The target is the SpaA-like prealbumin fold domain-containing protein from Clostridium.

Target sequence: MSDTTSKENNENITDIMSEQNEEAKVLNSGEIIVISILECGENEYLQGVKINLYKINGLSPVLIESKVTNEEGKVIFSRVEEGCYRIIEIIDKKYFEKPKYISWNEIIIDNNNKKQKVVVVNKIKNNISPNKHKHCI

Starting minibinder sequence: QSWLAGLTPEGRKKYALLQFLARYLLRLLRRLKANLGDPEDARRFRRTKRAFRMILRDMGVSEGQFRAAYRAKFGDDDDDDDQ

Co-folded model of the target and the binder:
């Protein structure tokens, strides 16, 4: 028995009566958690990396929000509307290989998938040299 | 540390990256010294150390300058080796 504390949320009856104005604003309760780590899964969380959230619908993706990972390598996008999304990590390619996404970087938010997690794995470049492709004009 | 005050926003991102790499190098070193690490820890250490040194070079910062700033922020007893 999940005792919902606030006894049917009696104050919510008043909210229900004004629901027309707020329901369109509040229904979206999706959440996307992004965790950025350095390779090898040793809990080396990568702080300070920018994560972009795009909404996609088959044509041009739309940037919804951009956040930077905290000390736990984490970004949380809250109140996400239902839809299809793409996560892109922005990292300095001078020192890092292209990011790899463990559970894929395109996700769906809907009634059955309100909370989603994306893990991004980063790898330090093996050879950091300035004009590695100079011969390839 | 006066050179920290002169960093551009890009330089500050590189400094944050250096701090992360330094902590990771210390963790790898402790695992190597304890002989409990993954056989690939030595390779990880060398790759990470190379990247660390290249970032310092790209910033024009000596290892000594970085170490002094790092010690002031993260404590003096990182290498105390309590006897």
């Amino acid at each position: 028995m999940s005792d919902t504390t606030s006894k049917e949320n009696n104050e919510n009856i008043t909210d229900i009566m004004s629901e027309q104005n707020e329901e369109a604003k509040v229904l979206n309760s999706g959440e996307i958690i992004v965790i950025s780590i350095l390779e090898c899964g040793e809990n080396e969380y990568l702080q300070g990396v920018k994560i972009n959230l795009y909404k996609i619908n088959g044509l041009s993706p739309v940037l919804i929000e951009s956040k930077v990972t905290n000390e736990e390598g984490k970004v949380i996008f809250s109140r996400v509307e239902e839809g299809c999304y793409r996560i892109i990590e922005i990292i300095d390619k001078k020192y890092f290989e292209k990011p790899k996404y463990i559970s894929w970087n395109e996700i769906i938010i809907d009634n059955n998938n309100k909370k989603q997690k994306v893990v991004v794995v980063n790898k330090i470049k093996n050879n950091i040299s300035p004009n590695k492709h100079k011969h390839c004009i | 540390q006066s050179w920290l005050a002169g960093l551009t926003p890009e330089g500050r991102k590189k400094y944050a990256l250096l701090q992360f790499l330094a902590r990771y190098l210390l963790r790898l070193l402790r695992r190597l010294k304890a002989n409990l690490g993954d056989p690939e820890d030595a390779r990880r250490f060398r790759r990470t150390k190379r990247a660390f040194r290249m970032i310092l070079r790209d910033m024009g910062v000596s290892e000594g300058q970085f170490r002094a700033a790092y010690r002031a922020k993260f404590g003096d007893d990182d290498d105390d080796d309590d006897q």

All structures and binding effects described here are computed predictions, not measurements.

## Position 13, arginine

What does K to R at position 13 do? The binder's K13, in its second helix, has no reliable contacts, because the starting design cannot be placed on the target with confidence.

Predicted affinity increases greatly, and this variant becomes the template. R13 lies against the target's strand residues G48, K50 and V68 and hydrogen bonds to the G48 backbone. Arginine's longer reach and broad, flat end probably help it settle there.

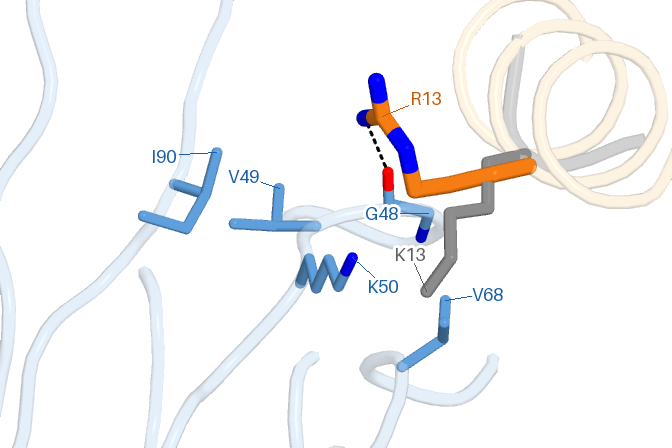
K to R at position 13 near target G48, K50 and V68, with the old binder overlaid on the new pose, the old side chain gray, the new one orange and target residues blue. These views use one predicted model apiece and draw its polar contacts as dashes; the description keeps to bonds found in a majority of the models.

## Position 17, glutamine

The binder's L17, a turn further along, rests on target F96. What follows from L to Q at position 17?

The variant ranks far worse and is dropped. Q17 touches and hydrogen bonds to target G48, and binder K14 gains a salt bridge with target D92, but the F96 contact disappears. These polar gains apparently cannot replace hydrophobic packing on the ring.

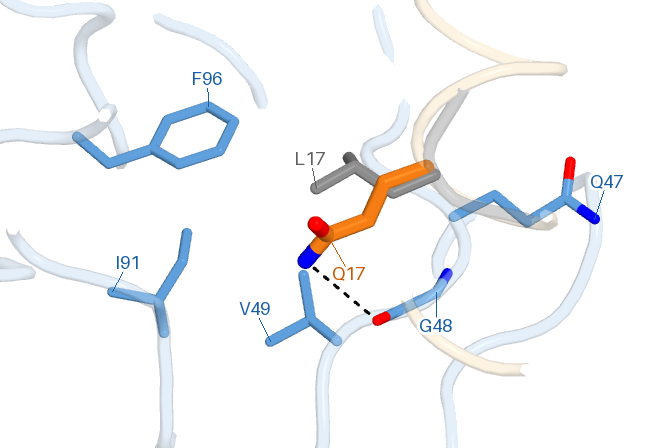
L to Q at position 17, with target G48 and F96.

## Position 20, serine

How does F to S at position 20 fare? In the second helix, the binder's F20 packs against target L38, E44, Y45 and L46.

Predicted binding is about the same, so the template stays. S20 keeps only L46 of those packing partners, but hydrogen bonds to the target backbone at Y45 and Q47. These bonds may offset the missing ring, though several other contacts also shift.

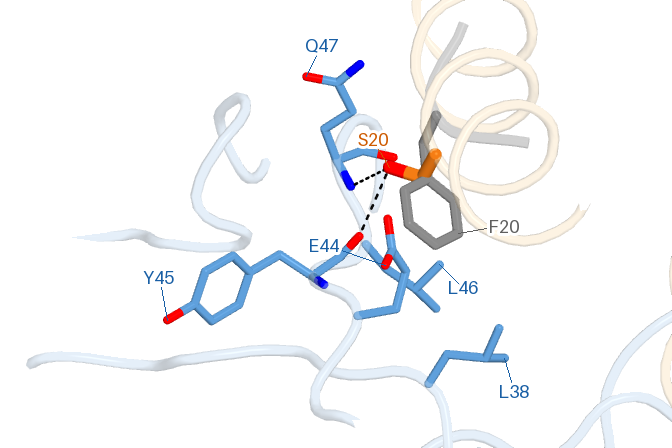
F to S at position 20, with target L38, Y45, L46 and Q47.

## Position 25, methionine

Does L to M at position 25 matter? The binder's L25, in the second helix, has no lasting contact with the target.

The ranking is essentially unchanged, and leucine stays. M25 makes no lasting contact either, which probably explains why a similar hydrophobic side chain is tolerated.

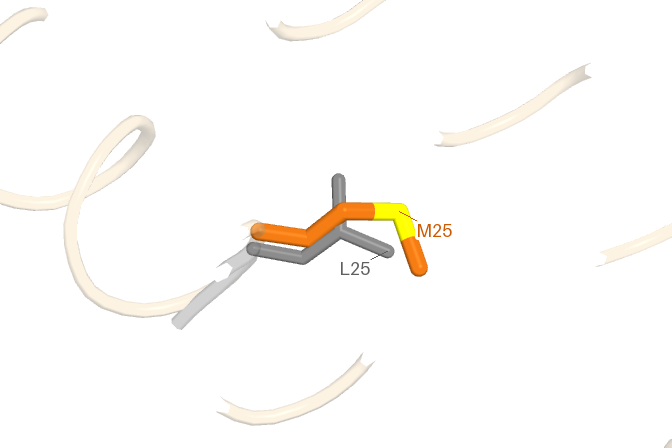
L to M at position 25, with no target residue near enough to show.

## Position 55, lysine

In the binder's third helix, I55 leans on target Y95. What comes of I to K at position 55?

The mutation is predicted to impair binding severely and is not kept. K55 still touches Y95 and adds a salt bridge to target D92, so the contacts alone do not explain the drop. Placing a charge against the aromatic ring may cost more than the bridge returns.

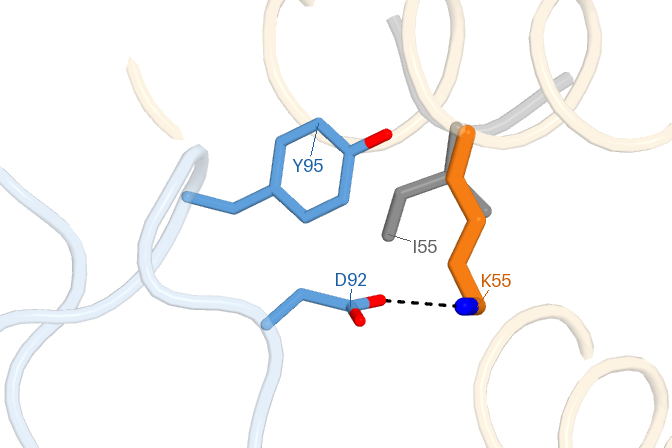
I to K at position 55, with target D92 and Y95.

## Position 27, glutamate

What happens with R to E at position 27? The binder's R27, in the second helix, forms a salt bridge with E44 in a target loop.

Predicted affinity decreases sharply, so arginine remains. E27 has no stable partner. The reversed charge removes the bridge and is probably repelled by this acidic loop.

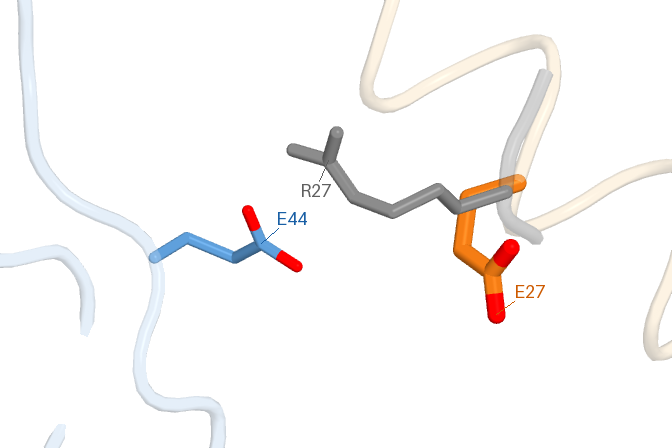
R to E at position 27, with target E44.

## Position 20, valine

What about F to V at position 20, where the template's ring covers target L38, E44, Y45 and L46?

This variant ranks far worse and is set aside. V20 touches only L46. As with serine, the binder's R13 and R23 lose their hydrogen bonds to the target. Valine likely fails to compensate because it offers neither the ring's breadth nor serine's hydroxyl.

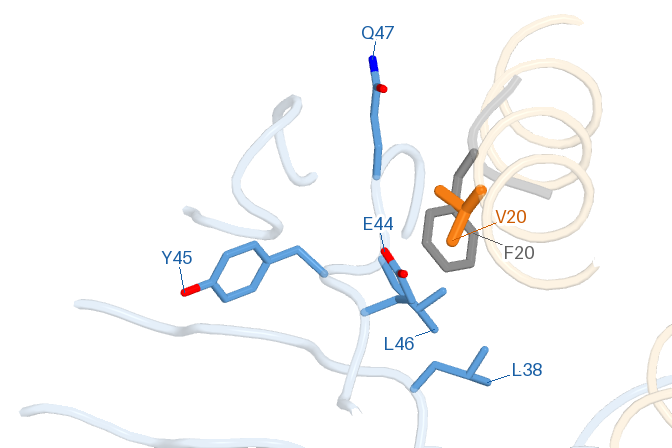
F to V at position 20, with target L38, E44, Y45 and L46.

## Position 54, tryptophan

The binder's M54, in the third helix, sits against target Y95. What is the effect of M to W at position 54?

It is predicted to impair binding, and methionine is retained. W54 packs against target K94 and Y95, with a backbone hydrogen bond to Y95. The added contacts do not account for the loss, though a rigid, bulky ring may fit less easily than a flexible chain.

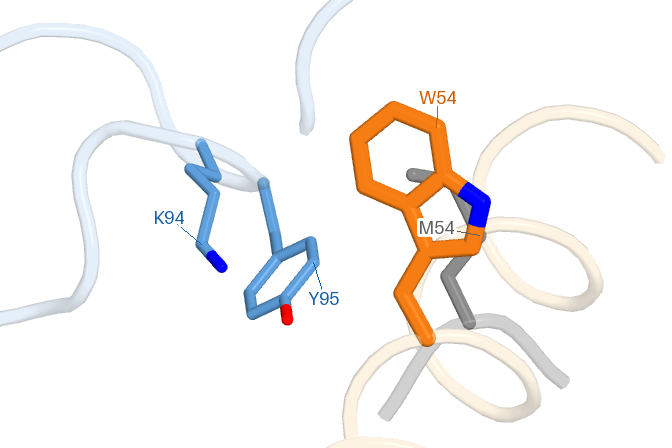
M to W at position 54, with target K94 and Y95.

## Position 13, isoleucine

How does the template respond to R to I at position 13? Its R13 lies across target G48, K50 and V68, bonded to the G48 backbone.

Predicted affinity decreases steeply, and the variant is discarded. I13 contacts target G48, V49 and F96, while binder A16 loses touch with target Q47. Isoleucine is short and nonpolar, and seems unable to reproduce arginine's reach to K50 and V68.

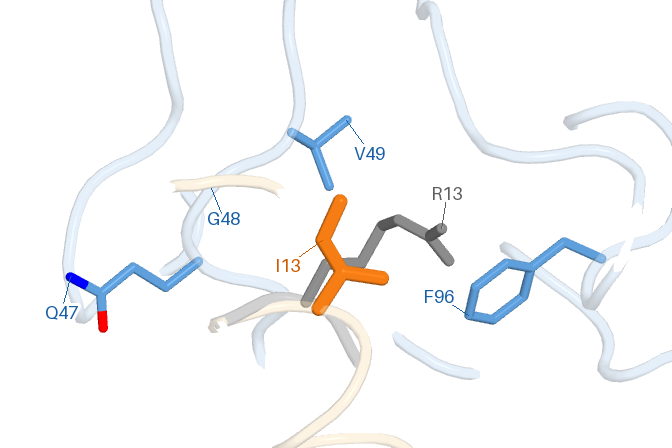
R to I at position 13 near target G48, V49 and F96, with the old binder overlaid on the new pose.

## Position 48, tryptophan

The binder's T48, in the third helix, touches target I124. What does T to W at position 48 bring?

The variant ranks far worse, so threonine stays. The model can no longer dock the binder with confidence. Tryptophan is plausibly too large for the space beside I124.

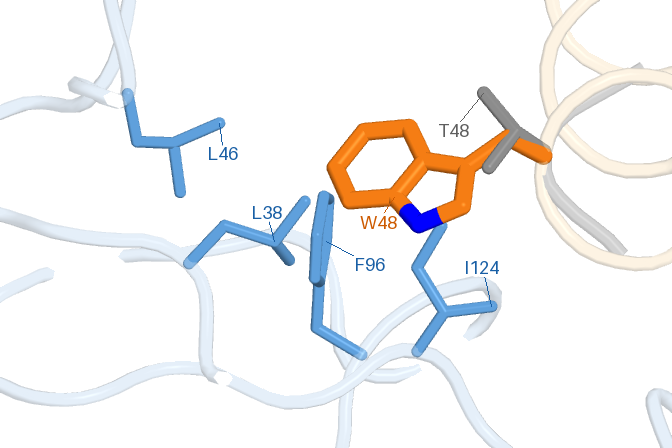
T to W at position 48, with target L38, L46, F96 and I124.

## Position 13, phenylalanine

What results from R to F at position 13, replacing the binder side chain that meets target G48, K50 and V68?

The mutation is predicted to impair binding greatly and is rejected. No dependable binding arrangement emerges. Alongside lysine and isoleucine, this suggests that charge or bulk alone is insufficient, and that arginine's particular shape and polar end matter.

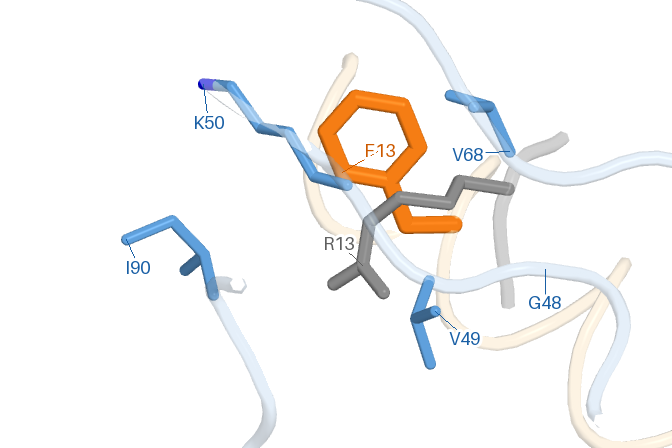
R to F at position 13, with target G48, K50 and V68.

## Position 24, histidine

In the second helix, the binder's Y24 packs against target L38, C40 and E44. How does Y to H at position 24 compare?

It ranks worse, leaving the template as it is. H24 retains L38 and E44 and hydrogen bonds to the latter, but loses C40. The smaller, more polar ring probably covers this partly hydrophobic patch less well.

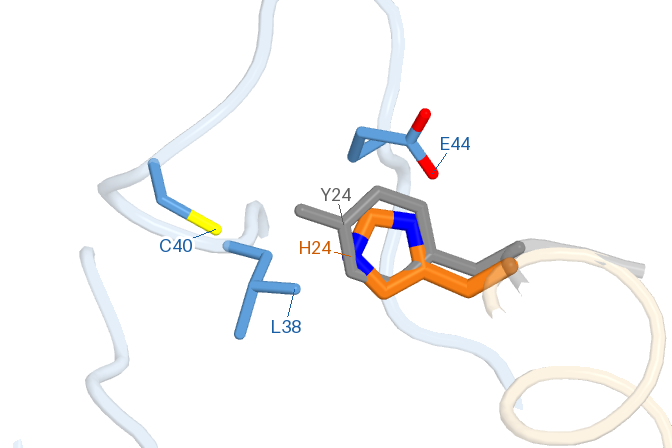
Y to H at position 24, with target L38, C40 and E44.

## Position 23, methionine

What changes with M in place of R at position 23? The binder's R23, in the second helix, hydrogen bonds to target Q47.

Predicted affinity decreases, and the mutation is not carried forward. M23 finds no regular partner. Losing the bond is a likely cause, although the serine variant at position 20 loses it too without a net penalty, perhaps because it bonds to Q47 in other ways.

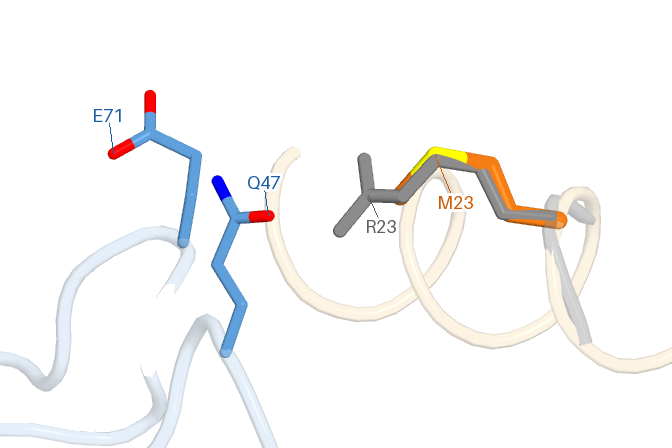
R to M at position 23, with target Q47 and E71.

## Position 50, asparagine

The binder's R50, in the third helix, has no consistent target partner in this template. Does R to N at position 50 make a difference?

Predicted binding holds about level, and the template is unchanged. N50 also lacks a consistent partner, so the interface seems to depend little on this side chain.

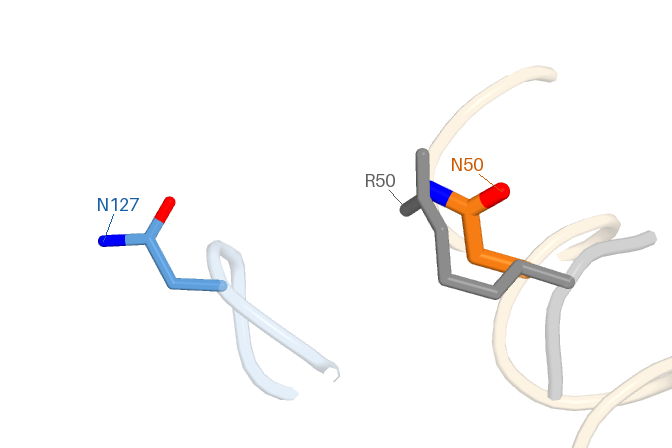
R to N at position 50, with target N127.

## Position 27, lysine

Where does R to K at position 27 lead, given the salt bridge from the binder's R27 to target E44?

The variant ranks about the same and is not adopted. K27 packs against target E44 and forms salt bridges with both E42 and E44. Together with the glutamate result, this suggests that positive charge matters more than which residue supplies it.

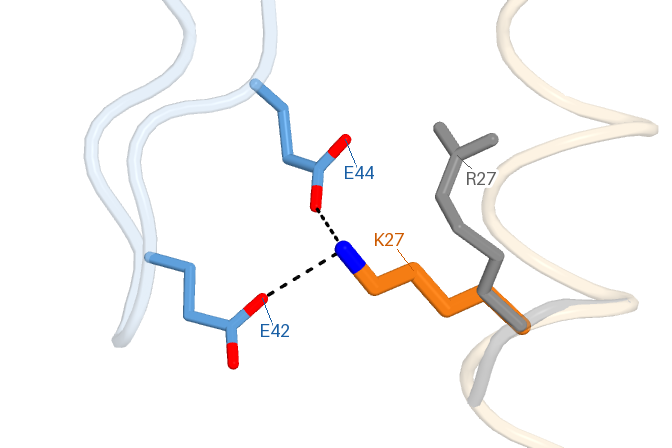
R to K at position 27, with target E42 and E44.

## Position 17, isoleucine

What does L to I at position 17 do where the binder's leucine meets target F96?

It is predicted to improve binding, and the variant becomes the template. I17 keeps F96 and also packs against target G48. Meanwhile, binder R13 loses its packing and hydrogen bond at G48 and lies near the like charge of target K50. Isoleucine's branching may fit this spot more snugly while preserving the hydrophobic contact that glutamine loses.

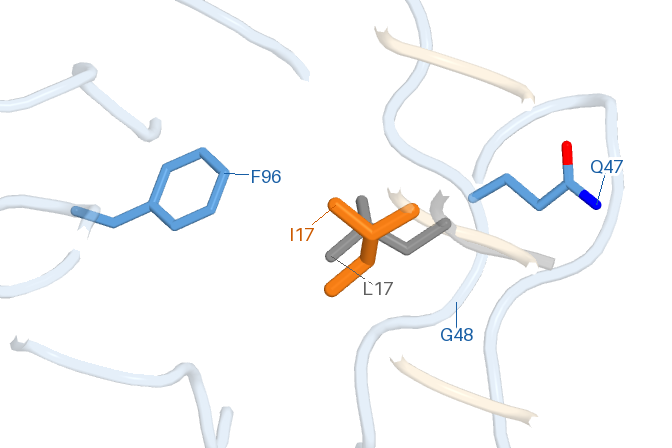
L to I at position 17, with target G48 and F96.

## Position 78, alanine

The binder's D78 lies in a loop near its C terminus, with no persistent target contact. Does D to A at position 78 matter?

Predicted affinity barely moves, so aspartate stays. A78 has no persistent contact either. Binder R50 trades a bond to target N126 for packing on N127, and binder M54 loses target I128 and P130, suggesting that these contacts contribute little.

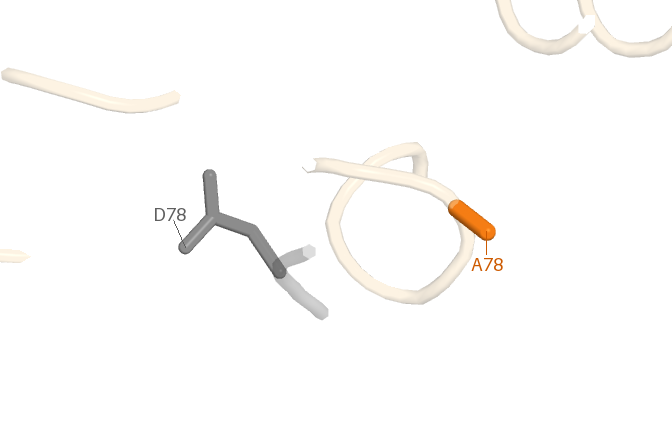
D to A at position 78, with the old binder overlaid on the new pose and no target residue near enough to show.

## What this target wants

The best design carries K to R at position 13 and L to I at position 17. It ranks far better than the start and has a confidently predicted interface.

Final sequence: QSWLAGLTPEGRRKYAILQFLARYLLRLLRRLKANLGDPEDARRFRRTKRAFRMILRDMGVSEGQFRAAYRAKFGDDDDDDDQ

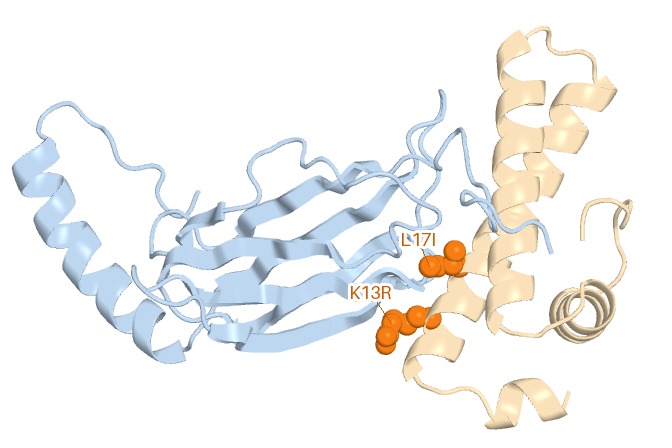
The final complex, with the target pale blue, the binder pale orange and the side chains that differ from the start as orange spheres.

On the binder's second helix, the predictions favor arginine at 13 against target K50 and V68, and hydrophobic isoleucine at 17 against target G48 and F96. They favor aromatic F20 and Y24 around target L38, although serine is tolerated at 20. Position 23 prefers a hydrogen bond donor for target Q47, and position 27 a positive charge for target E44.

On the third helix, they favor compact T48 beside target I124, with hydrophobic M54 and I55 on target Y95. Binder R31, R44, R47 and D58 add polar contacts with target loops, but their importance is untested. Positions 25, 50 and 78 tolerate the substitutions tried.

The predictions argue against lysine, isoleucine or phenylalanine at 13, valine at 20, negative charge at 27, tryptophan at 48 or 54, and more polar replacements at 17, 24 or 55, even when these add a hydrogen bond or salt bridge.